# Substitutions in a minibinder against molybdenum cofactor guanylyltransferase

The target was molybdenum cofactor guanylyltransferase from Sphingomonadaceae.

Target sequence: MKLLGAILAGGQSRRFGSDKAEALYEGRALLDHVADVVRPQVTELVVAGREWPGLSKAADLPEAGIGPLGGLAGALDHAWRHDFDAVLSSGCDVIGIPADLAERLDAGPAIVADMPIVGLWPVSMREVLLDWLSDSANRSVYKFADHIGARRVELGTPLRNINRLDDLP

Starting binder sequence: SKLDNHKLVMKEFLSEFYDFLSDFLEYLLKNGVEQFLKDEEARKEFDKEFSMFQKELIELEKDYKQIIKEEKQ

Predicted complex (target, then binder):
């Protein structure tokens, strides 16, 4: 299976002049931590919704600023245009991604049960997602995953986001 | 069940809303309220994001009512 890795870093990662993707975690940018664990599992890696040194960009679809499904749609469009089979997605602020994530998700469509933006999406979902996004109310990843019958995978150890209120110093 | 899935969607919404509030609080702690009132870009961003969360909450209420209505049939 030819996988495109996609780190979703659109508008939610950059609010009010802060930039979560560039925030340092153990001396390195959060996005680079995610890239390090995803890159060995995929054929190519892109960043959705922004520029990042050393990685190609996928533009959000149908437009910027509509949330993580917009980034996923852009990644699926990039995968379709470059002859990939599926997208392996993650947010840019996720900690705890296993080195065997792609194996655990298998052929897809599949999501990590407690963090649905971490998932594996066959490229055939591109058209379904673009149709889904024609209604501006369709922003929930759980709703989209349910709509396409995605399998929910338990990883055993929960994934975490950096930037919860209880994580403030 | 449809109700169980709705609870997951609600948790997703709450997590996203807390992230938004956390980002805004960090801005206020760094810059202060007076700077926020002068910062047109920050004000537009707040209004846009908050309006989006309001619309999502209305939709979640509609979804809940529809689920309950269908379960009574």
């Amino acid at each position: 299976m030819k996988l495109l890795g996609a780190i979703l870093a659109g508008g939610q990662s950059r609010r009010f002049g802060s930039d979560k993707a560039e925030a340092l975690y153990e001396g390195r940018a959060l996005l680079d931590h995610v890239a390090d664990v995803v890159r060995p599992q995929v054929t190519e890696l892109v960043v959705a919704g922004r520029e990042w040194p050393g990685l190609s960009k996928a533009a959000d679809l149908p437009e910027a600023g509509i949330g993580p499904l917009g980034g996923l749609a852009g990644a699926l469009d990039h995968a379709w245009r470059h002859d990939f089979d599926a997208v392996l997605s993650s947010g840019c602020d996720v900690i705890g991604i296993p080195a065997d994530l792609a194996e655990r998700l298998d052929a897809g469509p599949a999501i990590v049960a407690d963090m649905p933006i971490v998932g594996l999406w066959p490229v055939s979902m591109r058209e379904v997602l673009l149709d889904w996004l024609s209604d501006s109310a369709n922003r929930s990843v759980y709703k989209f995953a349910d709509h396409i019958g995605a399998r929910r995978v338990e990883l055993g150890t929960p994934l975490r986001n950096i930037n919860r209120l209880d994580d403030l110093p | 069940s449809k109700l169980d899935n709705h609870k997951l969607v609600m948790k997703e919404f709450l997590s996203e809303f807390y992230d938004f509030l956390s980002d805004f609080l960090e801005y206020l702690l760094k810059n202060g309220v007076e700077q926020f009132l002068k910062d047109e870009e920050a004000r537009k961003e707040f209004d846009k994001e908050f309006s989006m969360f309001q619309k999502e909450l209305i939709e979640l209420e509609k979804d809940y009512k529809q689920i309950i209505k269908e379960e009574k049939q």

All structures and effects on binding were computed by a predictive model rather than measured.

## V9I, F20N and E49I

In binder helix 1, V9 lay against target K143 and F20 against target R15 and F16, while E49 in helix 3 formed a salt bridge with R15. With V9I, F20N and E49I, the design was predicted to bind more loosely. I9 added target Y142, N20 hydrogen-bonded to R15 but left F16, and I49 exchanged the bridge for contact with F16. Losing an aromatic ring and a charge pair together may have outweighed the gains.

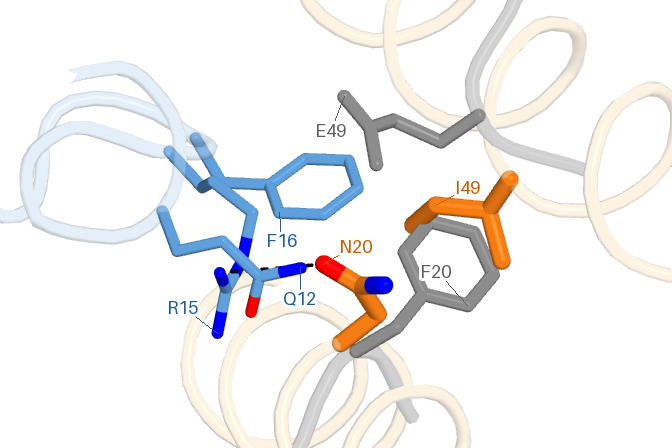
F20N and E49I with target Q12, R15 and F16, showing old side chains in gray, new ones in orange and target residues in blue. In every panel, a dashed line is a polar contact in that particular model; the text goes by what most predictions agree on, which may be fewer bonds.

## K11E and E16D

Binder K11 had no lasting target contact, and E16, also in helix 1, only grazed target R15. The model suggested that K11E and E16D left affinity where it was. E11 and D16 remained just as peripheral, probably explaining the tolerance.

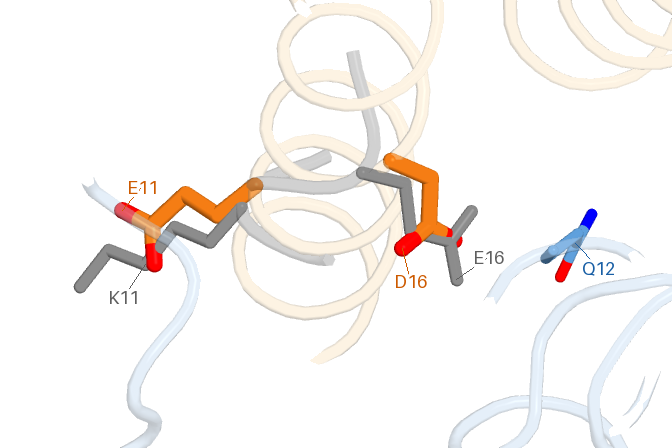
E16D and K11E with target Q12.

## E59W

E59, in binder helix 3, rested against target A137. Had E59W been made, binding would probably have been unaffected. The tryptophan lay against target K143, whose salt bridge passed from binder D63 to E56, suggesting an exchange of contacts without net gain.

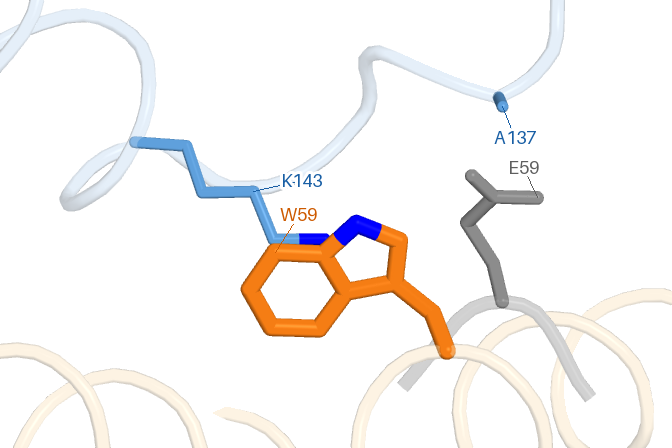
E59W with target A137 and K143.

## E16N

E16N removed the charge from the binder residue that grazed target R15. Predicted binding improved, and this design replaced the starting sequence as the current lead. N16 still only brushed R15, and binder E56 lost its packing against target R139, so the contacts did not explain the gain.

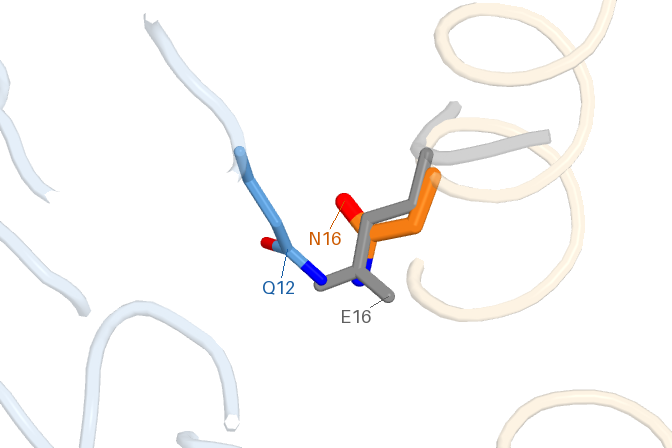
E16N with target Q12.

## K7E and E59L

Binder K7, in helix 1, made no persistent contact, whereas E59 met target A137. K7E and E59L made for a better predicted binder, which became the current lead. E7 stayed free, L59 touched both A137 and N138, and binder E56 regained target R139. Leucine may have fitted this loop better than glutamate or bulky tryptophan, although its effect was not separated from that of K7E.

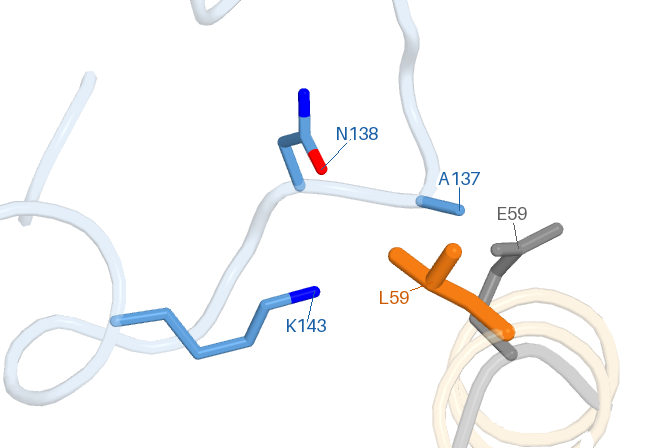
E59L with target A137, N138 and K143.

## E45W

E45, in binder helix 3, lay against target R15 and F16 and hydrogen-bonded to the F16 backbone. Predicted affinity for the E45W variant went down, and it was set aside. W45 touched target Q12 and F16 without that bond, and binder F20 lost both R15 and F16. The large ring probably disturbed the neighbouring packing.

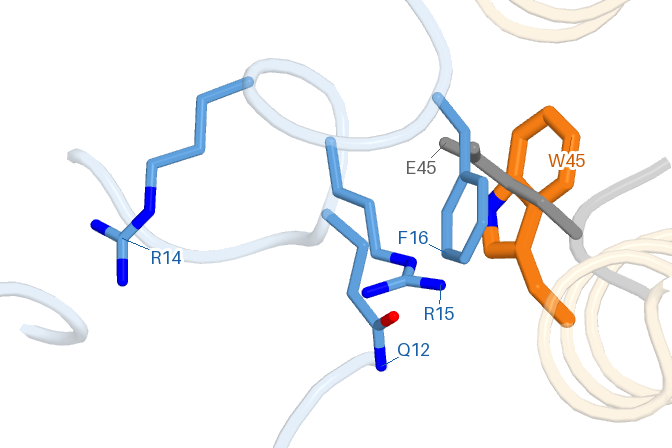
E45W with target Q12, R14, R15 and F16.

## S22E, E26I and E45R

In binder helix 1, S22 skimmed target L165 and E26 formed a salt bridge with target R164; E45 held the R15–F16 loop. With S22E, E26I and E45R, the design was predicted to bind more loosely than the current lead. E22 and I26 both met L165, the former bonding to its backbone. R45 bonded to the target G11 backbone but brought positive charge near R15. That repulsion, and perhaps the lost bridge, could have contributed.

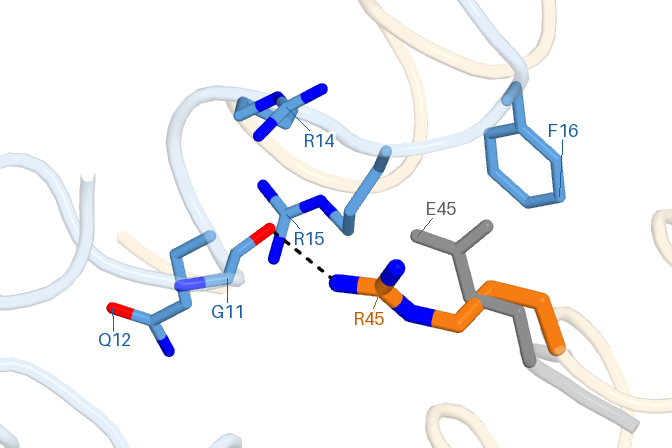
E45R with target G11, Q12, R14, R15 and F16.

## F24Y

F24, in binder helix 1, contacted target F16. The model suggested that F24Y left affinity unchanged, and the current lead stood. Tyrosine kept the contact, so the shared aromatic ring apparently sufficed.

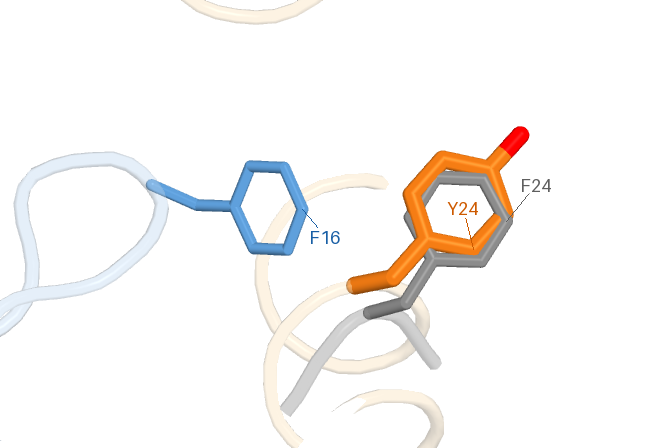
F24Y with target F16.

## V9I

In the current lead, binder V9 touched target Y142 and K143. Had V9I been made alone, binding would probably have stayed the same. I9 retained only K143, while binder N5 gained a hydrogen bond to target D146. This neutrality pointed to F20N, E49I or both as the earlier liability, albeit in a different background.

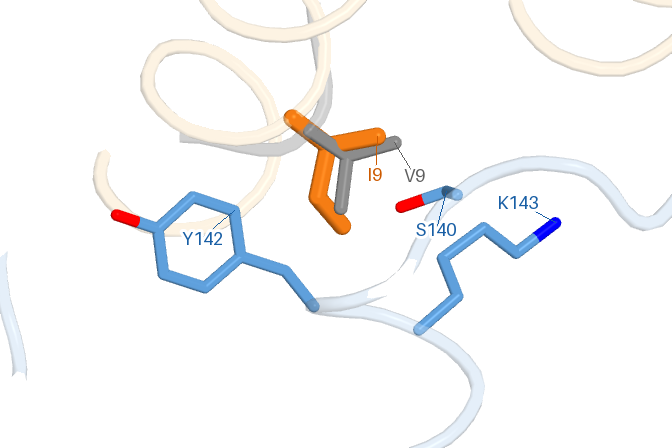
V9I with target S140, Y142 and K143.

## E12R, Y27Q and L59F

In binder helix 1, E12 hydrogen-bonded to target S140 and the V141 backbone and lay against Y142, while Y27 met target F16. L59 touched target A137 and N138. After E12R, Y27Q and L59F, predicted binding deteriorated sharply. The model could not place the binder reliably, leaving no contacts to interpret. Arginine cannot accept hydrogen bonds as glutamate does, making E12R a plausible but unproven cause.

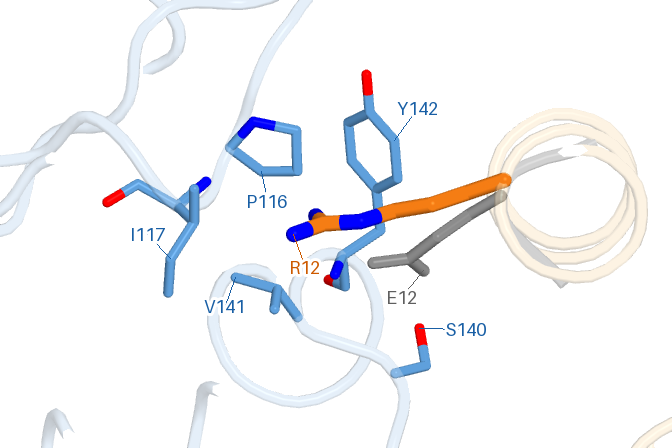
E12R, laid onto the earlier design's pose, with target P116, I117, S140, V141 and Y142.

## E49N and D63L

In binder helix 3, E49 lay against target R15 and D63 formed a salt bridge with target K143. E49N and D63L made for a much worse predicted binder. N49 scarcely reached R15, L63 had no stable partner, and binder M52 and E56 lost target R139 while L59 lost A137. Removing both acids probably loosened this helix from a positively charged surface.

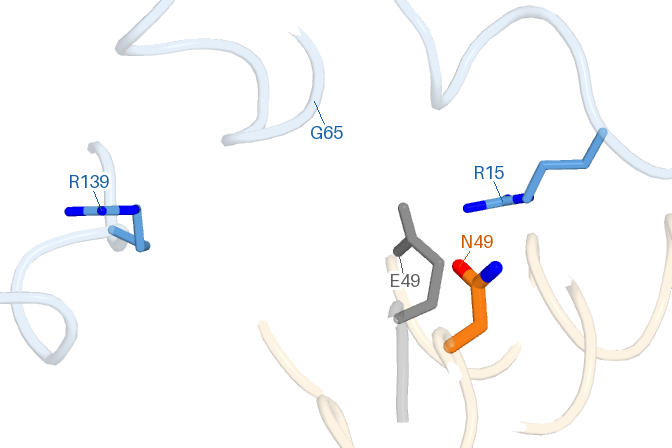
E49N with target R15, G65 and R139.

## E26A, E45T and F50M

Binder E26 paired with target R164, E45 held target R15 and F16, and F50 in helix 3 had no regular contact. Predicted affinity for the E26A, E45T and F50M variant stayed the same, so it was not adopted. A26 and M50 were free of the target. T45 kept both neighbours without the backbone bond, and binder E56 gained a bridge to target R139. Neither lost interaction appeared essential, suggesting that bulk or positive charge had been the difficulty at position 45.

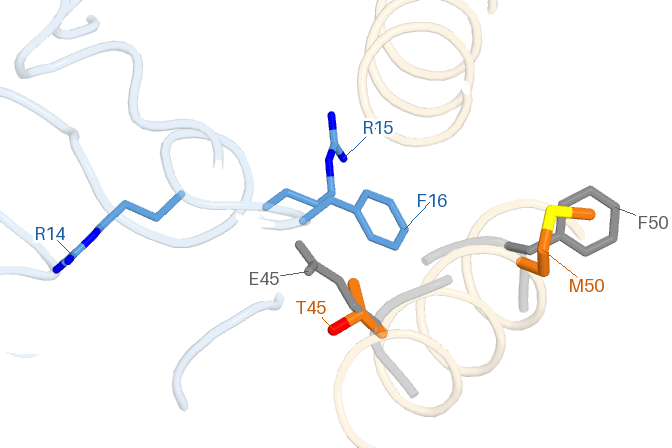
E45T and F50M with target R14, R15 and F16.

## E26W, A42M and E56T

Binder E26 bridged to target R164; in helix 3, A42 grazed target F16 and E56 contacted target R139. With E26W, A42M and E56T, the design was predicted to bind much like the current lead. W26 met target S18 and R164 and bonded to the P169 backbone, and M42 settled against F16. T56 and binder M52 both lacked the R139 contact, so gains and losses may have cancelled.

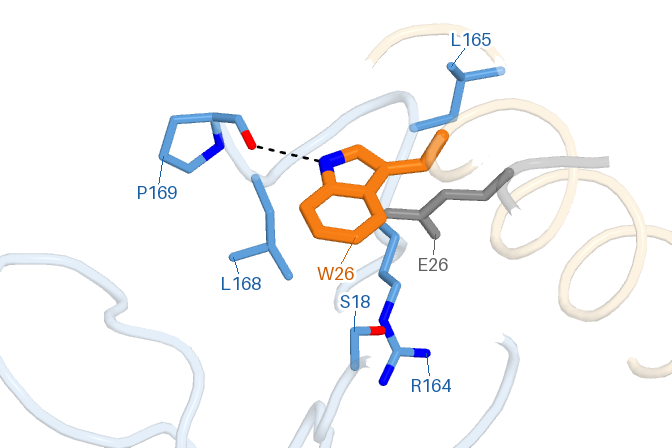
E26W with target S18, R164, L165, L168 and P169.

## N5Y and E26I

N5, early in binder helix 1, touched target D146 and hydrogen-bonded to target R152, while E26 paired with R164. The model suggested that N5Y and E26I lowered affinity. Y5 lay against target K143 and D146 without the R152 bond, and I26 met target R164, L165 and L168. Since other designs tolerated losing E26, the missing R152 bond was a reasonable suspect, although isoleucine appeared only in designs predicted to be weaker.

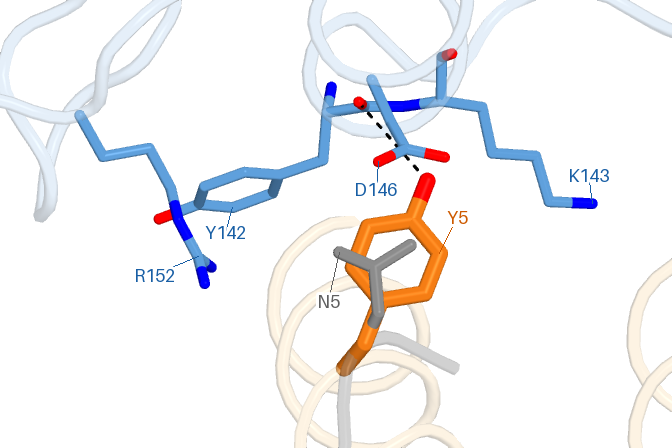
N5Y with target Y142, K143, D146 and R152.

## V9Y, K44A and L60N

Binder V9 touched target Y142 and K143; in helix 3, K44 had no lasting contact and L60 skimmed K143. Had V9Y, K44A and L60N been made, binding would probably have improved, and this design became the current lead. Y9 kept both neighbours and hydrogen-bonded to target D146, N60 bonded to K143, and A44 remained free. Binder E12 also gained a bond to the Y142 backbone. Polar groups able to reach these charged residues plausibly helped, though no substitution could be credited individually.

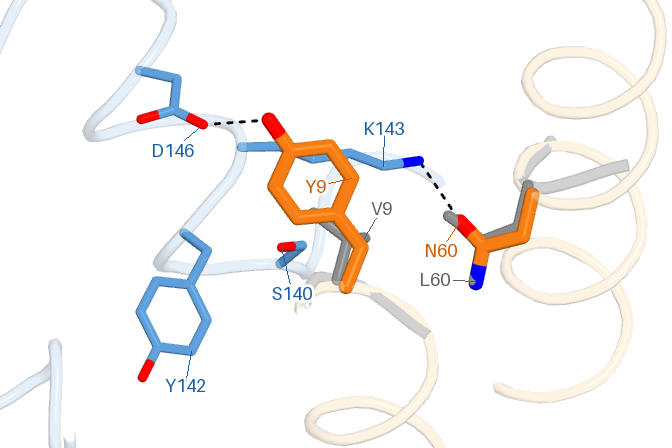
V9Y and L60N with target S140, Y142, K143 and D146.

## E49R and M52K

Binder E49 now bridged to both target R15 and R139, and nearby M52 rested against R139. After E49R and M52K, predicted binding deteriorated greatly. R49 and K52 merely brushed target S13 and G65, respectively, and binder D19 and F20 lost contacts with R15. The two new positive charges were probably repelled by the target's arginines.

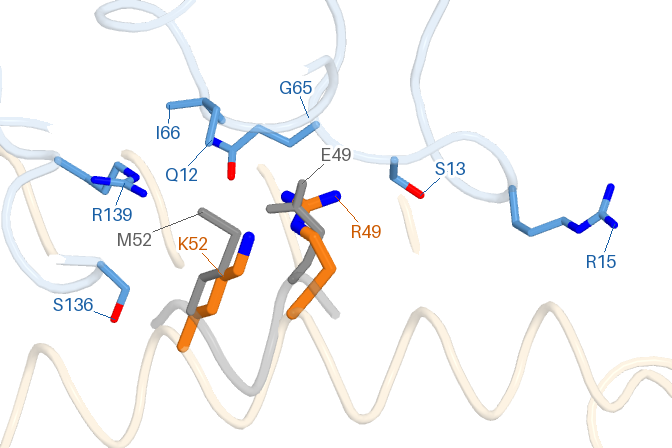
E49R and M52K with target Q12, S13, R15, G65, I66, S136 and R139.

## L8I and D19W

In binder helix 1, L8 touched target Y142, while D19 hydrogen-bonded to target N163 and made a backbone bond with target R15. L8I and D19W made for a binder of unchanged predicted strength, and were not retained. I8 kept Y142, and W19 lay against target N163 and R164, its packing perhaps offsetting the lost bonds.

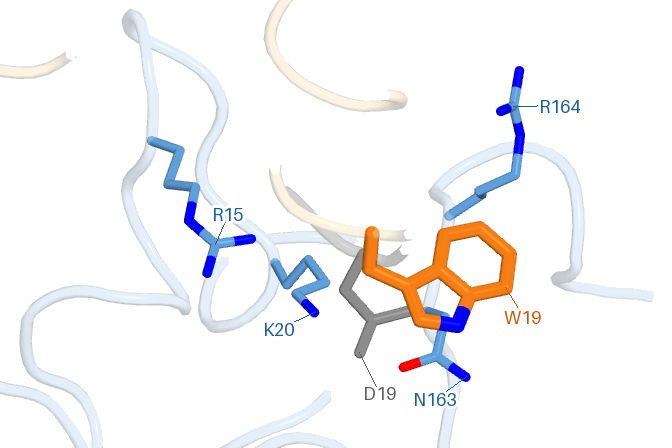
D19W with target R15, K20, N163 and R164.

## The final design and what the predictions favored

The best design combined K7E, V9Y, E16N, K44A, E59L and L60N. It was predicted to bind far better than the starting sequence, with a confidently modelled interface.

Final binder sequence: SKLDNHELYMKEFLSNFYDFLSDFLEYLLKNGVEQFLKDEEARAEFDKEFSMFQKELILNEKDYKQIIKEEKQ

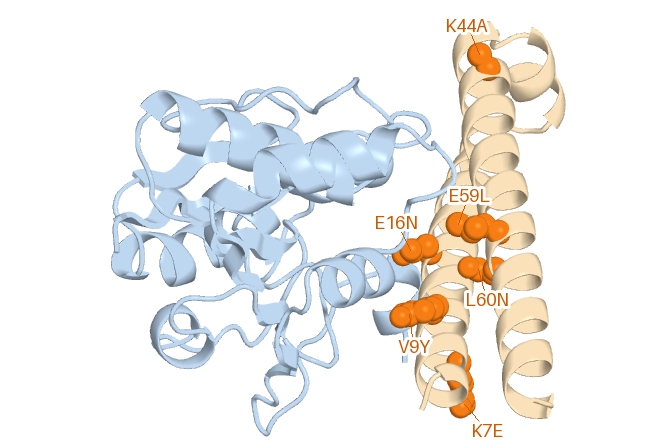
The final complex, with the target in pale blue, the binder in pale orange and side chains differing from the start as orange spheres.

Around target F16, the predictions favored keeping the binder's aromatic residues at 20, 24, 27 and 46, with tyrosine acceptable at 24. They favored acids at 23, 49 and 63, facing target R15, R139 and K143, and glutamate or the smaller threonine at 45.

Along target residues 137–152, the favored binder arrangement placed hydrogen-bonding side chains at N5, E12 and N60, tyrosine at 9, and aliphatic residues at 8 and 59. Much of this evidence came from combined substitutions. Asparagine at 16 was the only isolated gain, and it remained unexplained.

The predictions argued against tryptophan at 45, positive charge at 45, 49 or 52, and replacing E12 or E49, since every design that replaced either fared worse. Additional contacts alone did not reliably raise predicted affinity.